# Fitting a nanobody to a helical surface of glutaminase

An exposed helix that mixes leucines with amide and acidic side chains poses a double problem: a binder has to cover the hydrocarbon while leaving the polar groups with hydrogen-bond partners or access to water. The glutaminase GlsA of Synechocystis sp. presented such a surface to a nanobody. All structures and effects on binding described here were computed, not measured.

Target sequence: MGIGVNSDPKVVHHQSIPKPNAMAIANYRAITTKQWQTWVEAARLQALNGKLPQYIPQLSLVDPGNFALDIGDQNGIIYEAGDTDLTFSLMSVVKPFLWLYILHHRGWQWAEQKVGDRPSHLPFNSVEQLEQDGGYPRNTMVNSGAICLAGHIPGATIEQRCENFLTWLNHTAQCQLWLDQELLASVHSLPNPRNLAIAHLLAAKGYVEDATLALETYNQLCCLSGCLKDLFKLGLMLQCPQPPLQPDTTARVKATMAKAGLYEMSEAFFRRTGFICKSGVSGLILACLPAPSPTIFACYSPPLNEEGNPVAPLALLEFLAEFTSRN

Starting nanobody: EVQLVESGGGLVQPGGSLRLSCAASGFTFSSFGQAWYRQAPGKGRELVAGIHSGGSTSYADSVKGRFTISRDNAKNTLYLQMNSLRPEDTAVYYCATTTYEYPSGHTWTEYWGQGTLVTVSS

The predicted pose of the binder on its target:
């Protein structure tokens, strides 16, 4: 089933990023170093109440005190804290860039036949939501959408598909991401029956050709790894796209992130703050912040809240939101 | 009312040991994480060690292997065992926690003790 909203003012689809409530445009360069240090201290103290994910052994063994923060724009870093040489996997943070890849290479008209751009009413890994929708994934930020899109990356083998995506992403964003083979082995050691069921349903309904290829390509993409500098550059690509990447394409990706990038809190958080975010269970938040200059927030802190969002990065975004609402 | 009261600071020679305690009250101690911070004269406050609500620990690189954070949930007490002390460990040490009202609206409140002075000098 398609979206069914083919009303033909095409401009509406290109400019469909939801509007936040009346959020002030902030000058993040005016925030003092002391204020940043105070906020980082508070955020890291709050992270003591988070937990590491238990279902991927490699992620459960990281130092929960790891922390890295960059905030900046195309003119450079505004503030930096922590150990920026730490490495981490993207996990779900890869999903916006998989969406970007598909939109860039196949176009929106083709892509909407495979995946929607609307929020899910059930959890991000729900087989039940996919069943109710006849195999048509709600959006690309949930597992069904991401697995579906992974099944459409060109390549003769799973490894070639991952390499095609990785090479494109590294070139386009000027990153140095790599596939973490130890993490991939850890992912393989623990079967995920929900993702397996999703992949088979997608294949049964004709949304992917091969369930195994789609699922395993998705698994490899989730194990792409980098450091904070790479995460910042990924955000810069979304905020400041360069040719041949079209601004309309990044705008569609950000619209989906605003609706679905932070699990169940996504729409409310965006409406209140104007921040367009994607979180990942390794401890990442990547955010696009409203400002006179397009601003990127990239933060790594492993402990998660009960919803699966990293505690310290979310706390920092809350401090920023409160600061901008008062100034 | 949440209270955190540090004790155990004092003057110690380099290479010596101290054990700091933080008596906590006014919240469900085991449900939240705690940390030790320190502030040396003329410097910003820095995280020394943390213990998460689930029991995992973390340490600043400068103290790793020398300091041990622990707690006794039955006594609502946080500890910092400091071994092989160095002059650069001289600071006021603070016990800290943050709490929130579950389940929604994550309104975090920070609580800090008044600090206990540790001086490492010959």
């Amino acid at each position: 089933m398609g979206i069914g909203v083919n009303s033909d003012p095409k401009v509406v689809h290109h400019q469909s990023i939801p509007k936040p409530n009346a959020m002030a445009i902030a000058n993040y360069r005016a925030i003092t170093t002391k204020q940043w240090q105070t906020w980082v201290e508070a955020a890291r103290l709050q992270a003591l109440n988070g937990k590491l994910p238990q279902y991927i052994p490699q992620l459960s063994l990281v130092d929960p005190g790891n922390f890295a923060l960059d905030i900046g724009d195309q003119n450079g870093i505004i503030y930096e804290a922590g150990d920026t040489d730490l490495t981490f996997s993207l996990m779900s943070v890869v999903k916006p860039f998989l969406w970007l890849y598909i939109l860039h290479h196949r176009g929106w008209q083709w892509a909407e036949q495979k995946v929607g751009d609307r929020p899910s009413h059930l959890p991000f890994n729900s087989v039940e939501q996919l069943e109710q929708d006849g195999g048509y994934p709600r959006n690309t930020m949930v597992n069904s959408g991401a697995i579906c899109l992974a099944g459409h990356i060109p390549g003769a083998t799973i490894e070639q598909r991952c390499e095609n995506f990785l090479t494109w992403l590294n070139h386009t964003a000027q990153c140095q991401l790599w596939l973490d083979q130890e993490l991939l082995a850890s992912v393989h050691s623990l079967p995920n029956p929900r993702n397996l069921a999703i992949a088979h349903l997608l294949a049964a309904k004709g949304y992917v050709e091969d369930a195994t290829l789609a699922l395993e390509t998705y698994n490899q993409l989730c194990c792409l790894s980098g450091c904070l500098k790479d995460l910042f550059k990924l955000g810069l690509m979304l905020q400041c796209p360069q040719p041949p990447l079209q601004p309309d394409t990044t705008a569609r990706v950000k619209a989906t992130m605003a609706k679905a990038g932070l699990y169940e809190m996504s729409e409310a958080f965006f409406r209140r703050t104007g921040f367009i975010c994607k979180s990942g269970v390794s401890g990442l938040i990547l955010a696009c912040l409203p400002a006179p200059s397009p601003t990127i927030f990239a933060c790594y802190s492993p402990p998660l809240n009960e919803e699966g969002n990293p505690v310290a990065p979310l706390a920092l975004l809350e401090f920023l939101a409160e600061f901008t609402s008062r100034n | 009312e949440v209270q955190l009261v540090e004790s155990g600071g004092g003057l110690v020679q380099p290479g010596g040991s101290l054990r700091l305690s933080c008596a906590a009250s006014g919240f469900t101690f085991s449900s939240f994480g705690q940390a030790w911070y320190r502030q040396a004269p003329g410097k910003g406050r820095e995280l020394v060690a943390g213990i998460h609500s689930g029991g995992s620990t973390s340490y600043a690189d400068s103290v790793k292997g020398r300091f041990t954070i622990s707690r006794d949930n039955a006594k609502n007490t946080l500890y910092l065992q400091m071994n092989s002390l160095r002059p650069e460990d001289t600071a006021v040490y603070y016990c800290a926690t943050t709490t929130y009202e579950y389940p929604s609206g994550h309104t975090w409140t920070e609580y800090w003790g008044q600090g206990t002075l540790v001086t490492v000098s010959s």

Residues were numbered sequentially along each chain, with no antibody numbering scheme. At the start, the nanobody's CDR1 met target N49, CDR2 lay against target L48 and P64, and CDR3 covered target L45 and Q46, while framework R45 formed a salt bridge with target E41. Each mutant was compared with the parent sequence, meaning the best design up to that point.

## 1. S56Y and E110F

Combining S56Y in CDR2 with E110F in CDR3 gave a large predicted loss. Binder S56 had only grazed target P64, while binder E110 had rested on target A42, near the like charge of target E41. Removing that repulsion might have seemed helpful, but the mutant could not be placed reliably on the target. One or both rings may have been too bulky, though neither could be blamed alone. The parent sequence was kept.

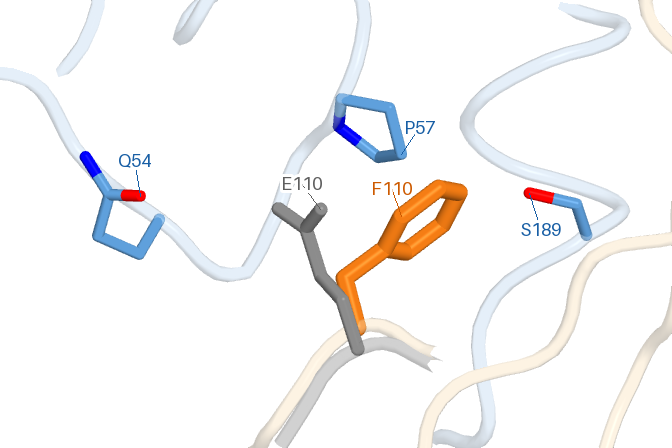
E110F near target Q54, P57 and S189 (blue), with the old binder laid onto the new pose, the old side chain in gray and the new one in orange. These views use one predicted model apiece and draw its polar contacts as dashes; some don't hold up in repeat predictions, and the text doesn't count them.

## 2. S31A, H52F and H106V

With S31A in CDR1, H52F in CDR2 and H106V in CDR3, predicted binding was much stronger, and all three mutations were carried forward. Binder H52 had hydrogen-bonded to the backbone of target A47 and leaned on target L48, P64 and P303. Phenylalanine gave up that bond but packed against all of these residues and target G65, a plausible match of a nonpolar ring to a leucine and proline patch.

Binder position 31 still only brushed target N49, and position 106 had no consistent contact before or after. As the pose moved, binder S58 gained hydrogen bonds to target D63 and the G65 backbone, while binder W108 lost its bond to target Q46. The gain could not be assigned to any one mutation.

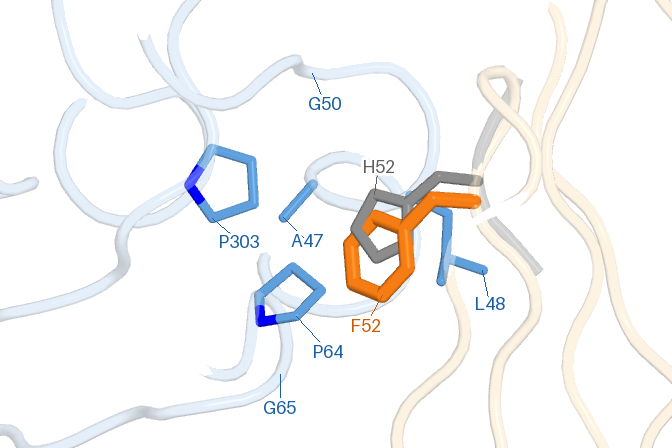
H52F among target A47, L48, G50, P64, G65 and P303.

## 3. Q34L

The CDR1 mutation Q34L left predicted binding essentially unchanged and was not kept. Both side chains scarcely reached target L48. In a shifted pose, binder A31 and S53 picked up the target's N-terminal residues, while binder F32 and T98 lost packing against target N49 and Q46, respectively. These changes may have cancelled out.

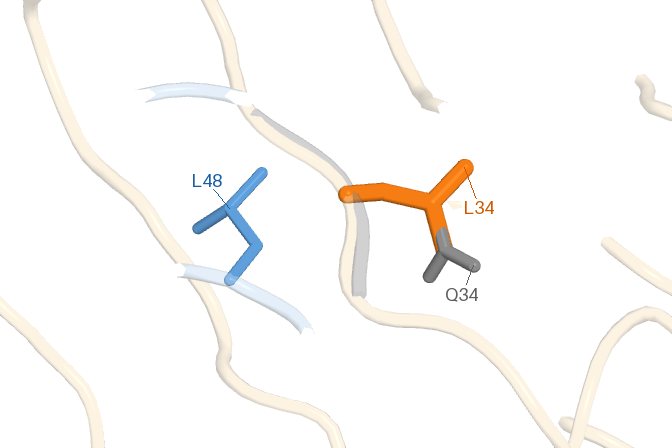
Q34L beside target L48, with the old binder laid onto the new pose.

## 4. S53W

The calculation slightly disfavored S53W in CDR2, so serine stayed. The main-chain hydrogen bond with target L48 survived, and the indole added packing against target K51. However, the pose moved, and binder T98 lost its packing on target Q46 and exchanged its backbone hydrogen bond to target N49 for another bond to that residue. The extra surface apparently did not repay this disturbance.

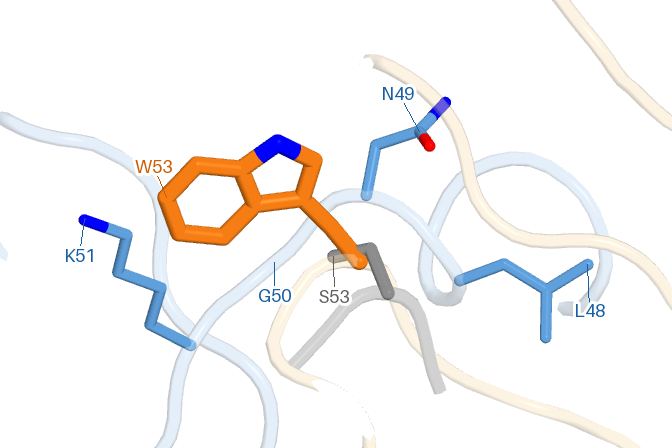
S53W beside target L48, N49, G50 and K51.

## 5. Q34I

A slight predicted gain followed Q34I in CDR1, and this mutant became the parent sequence. Isoleucine, like glutamine, made only marginal contact with target L48. Nearby, binder A35 now packed against that leucine, and binder S53 gained packing and a hydrogen bond at target N49, although binder Y37 lost packing on target E41. Since leucine had been neutral, the benefit may have reflected side-chain shape more than hydrophobicity alone.

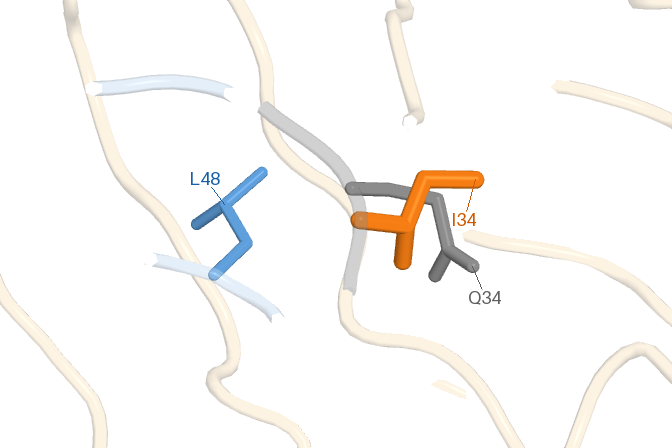
Q34I beside target L48.

## 6. T97L

The predicted effect of T97L in CDR3 was neutral, and threonine was retained. Neither residue did more than graze target L45. The pose shifted with mixed results: binder Y94 gained a hydrogen bond to target N6, but binder R45 approached the like charge of target K10, and binder S53 and W108 lost contacts with target N49. Added hydrocarbon seemed to have little to cover here.

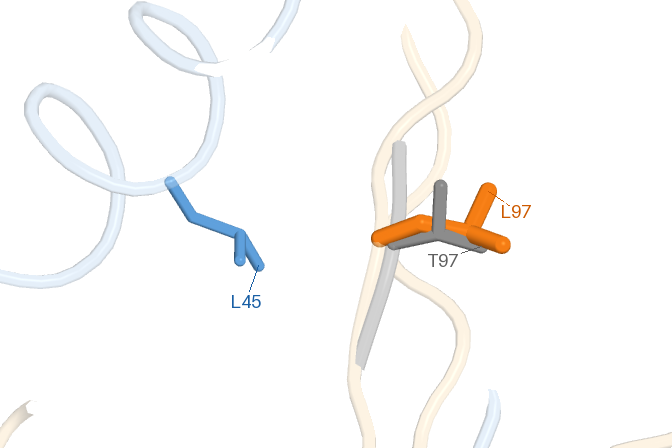
T97L near target L45, with the old binder superposed on the new pose.

## 7. T98S

For T98S in CDR3, predicted binding was probably weaker, and the parent sequence stood. Serine preserved both the packing against target L45 and Q46 and the backbone hydrogen bond to target N49, so the local contacts offered no explanation. The pose did move, separating binder S56 from target P64. Threonine's methyl group may have helped to steady the arrangement.

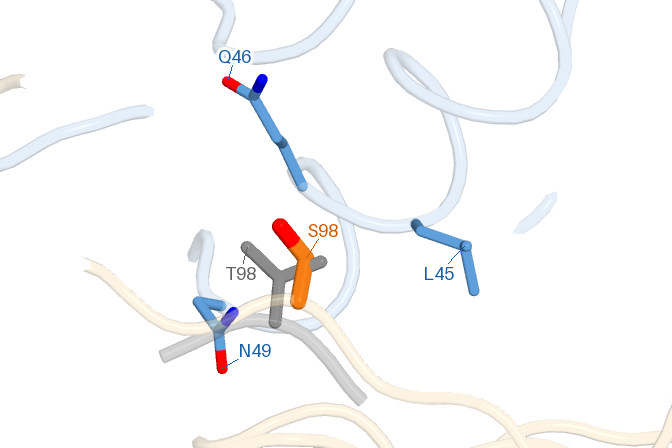
T98S against target L45, Q46 and N49.

## 8. F52Y

The CDR2 mutation F52Y was slightly favored by the calculation and entered the parent sequence. In an adjusted pose, tyrosine kept the ring's contacts with target A47, L48, P64 and P303, though not G65. No new hydrogen bond accounted for the gain. One possibility was that the hydroxyl suited a partly solvated edge while the ring continued to cover nonpolar surface.

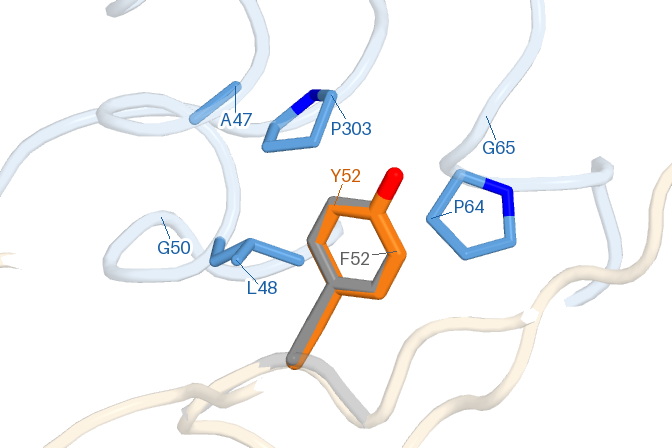
F52Y among target A47, L48, G50, P64, G65 and P303, with the old binder laid onto the new pose.

## 9. Y52W

At the same position, Y52W produced a predicted loss, so tyrosine remained. The indole hydrogen-bonded to the backbone of target A47, as histidine had, and lay against target L48, P64, G65 and P303. Despite some new packing elsewhere, binder S58 lost its contacts with target P64 and G65, and binder K64 lost a salt bridge with target D63. The larger ring may have pried the binder away from this target loop.

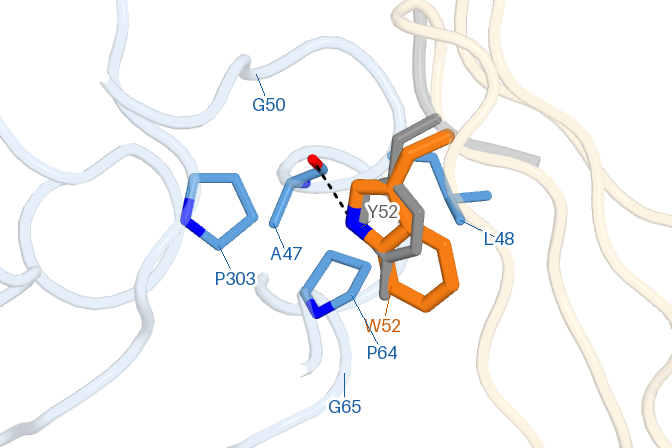
Y52W among target A47, L48, G50, P64, G65 and P303.

## 10. A96I

Introducing A96I in CDR3 made no appreciable difference to predicted binding, and it was not carried forward. Alanine and isoleucine both packed against target L45. The altered pose gave CDR3 new hydrogen bonds to target D8, H13 and L45, but drew binder W112 off target E41 and L45, and binder E110 off target A42. The extra bulk appeared merely to redistribute contacts.

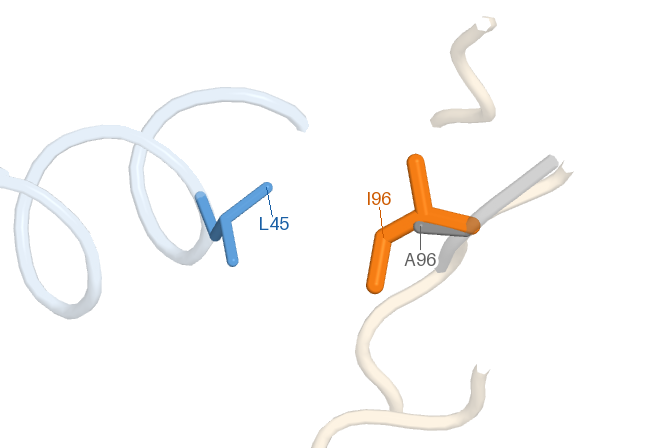
A96I beside target L45, with the old binder superposed on the new pose.

## 11. I34F

The predicted effect of I34F in CDR1 was positive, making this mutant the parent sequence. Phenylalanine still only skimmed target L48, so direct contact did not explain the result. In the new pose, binder Y100 settled against target Q46 and V311, and binder S104 hydrogen-bonded to the V311 backbone. Binder A96 and E110 lost packing on target L45 and A42, respectively. The ring may have acted within the nanobody, changing how CDR3 was presented.

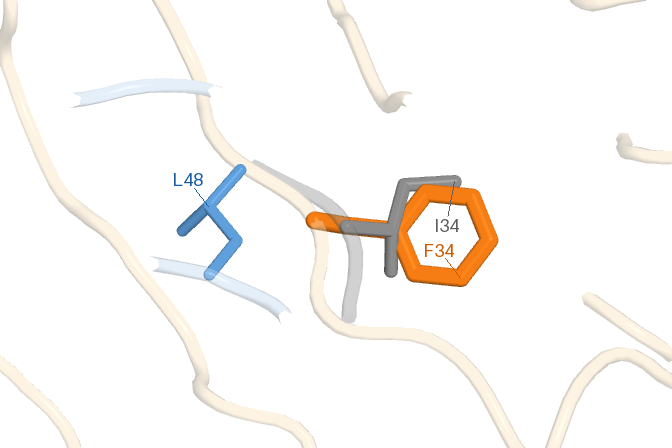
I34F beside target L48.

## 12. Y100L

Predicted binding was far weaker with Y100L in CDR3, and tyrosine was kept. Its ring had covered target Q46 and V311, whereas leucine found no lasting contact, presumably for lack of reach and a flat face. The pose also changed. Although binder Y52 gained hydrogen bonds to the target backbone, binder A35 and Y37 left target L48 and L45, and the salt bridge from binder R45 to target E41 broke.

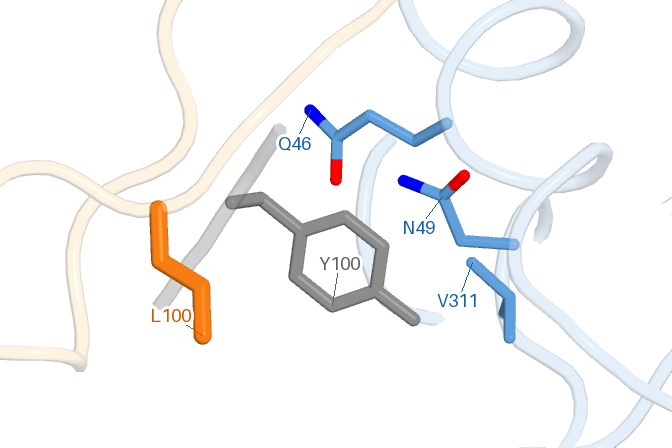
Y100L near target Q46, N49 and V311.

## 13. E110W

The calculation strongly disfavored E110W in CDR3, leaving the parent sequence unchanged. By this stage, binder E110 paired its backbone with that of target V12 and packed against target L45. The tryptophan mutant had no dependable pose, so its contacts could not be interpreted. A bulky ring may have been hard to accommodate between the target's strand and helix, consistent with the earlier double mutant containing E110F.

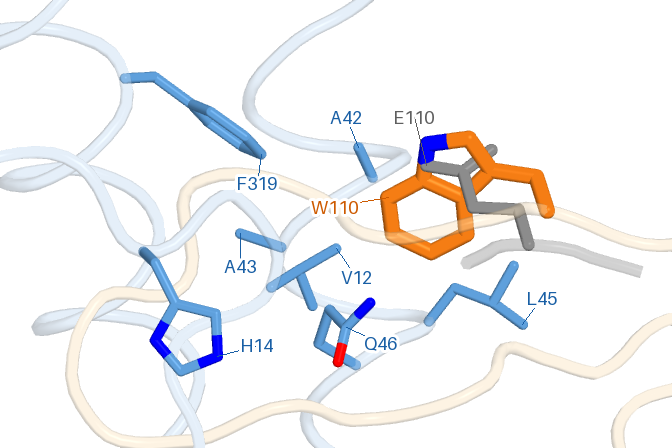
E110W with target V12, H14, A42, A43, L45, Q46 and F319.

## 14. T57Y

The CDR2 mutation T57Y had a large negative predicted effect and was dropped. Both residues lay at the fringe of target D63 and P64, so their own contacts did not explain it. In the shifted pose, binder Y52 and A96 gained contacts, but binder S53 lost packing on target N49 and a hydrogen bond to target G50, and binder Y100 left target Q46. The damage was probably indirect.

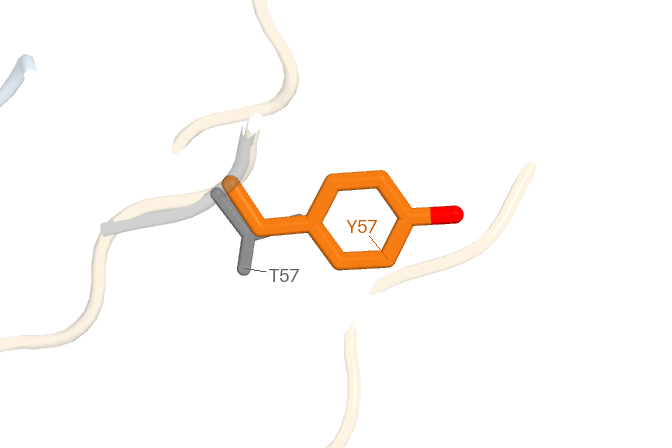
T57Y, with no target residue close enough to be drawn.

## What this target wanted from a binder

The best design was mutant 11, which carried S31A, Q34F, H52Y and H106V relative to the start and had much stronger predicted binding.

Final nanobody: EVQLVESGGGLVQPGGSLRLSCAASGFTFSAFGFAWYRQAPGKGRELVAGIYSGGSTSYADSVKGRFTISRDNAKNTLYLQMNSLRPEDTAVYYCATTTYEYPSGVTWTEYWGQGTLVTVSS

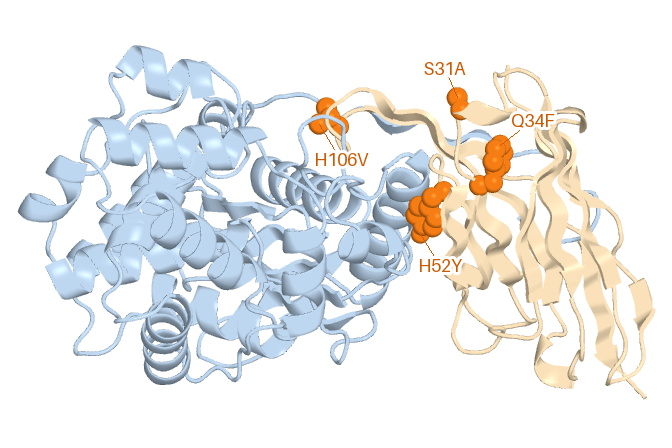
The whole final complex, with the target in pale blue, the binder in pale orange and the side chains that differ from the start as orange spheres.

In the confidently modelled final interface, binder Y37, T98 and W112 covered target L45, binder G33, S53 and T98 hydrogen-bonded to target N49, and binder R45 paired with target E41. Binder V106, W108, E110 and W112 made main-chain hydrogen bonds along target residues K10 to S16.

The predictions favored aromatic rings at particular binder positions: tyrosine at 52 against the target's leucine and proline patch, tyrosine at 100 against target Q46 and V311, and phenylalanine at 34, apparently as indirect support. Around these, they favored keeping small polar residues at 53, 57 and probably 98, and glutamate at 110. Larger aliphatic side chains at 96 and 97 offered no predicted benefit. The changes to avoid were tryptophan at 52 and, above all, leucine at 100 or a bulky aromatic residue at 57 or 110.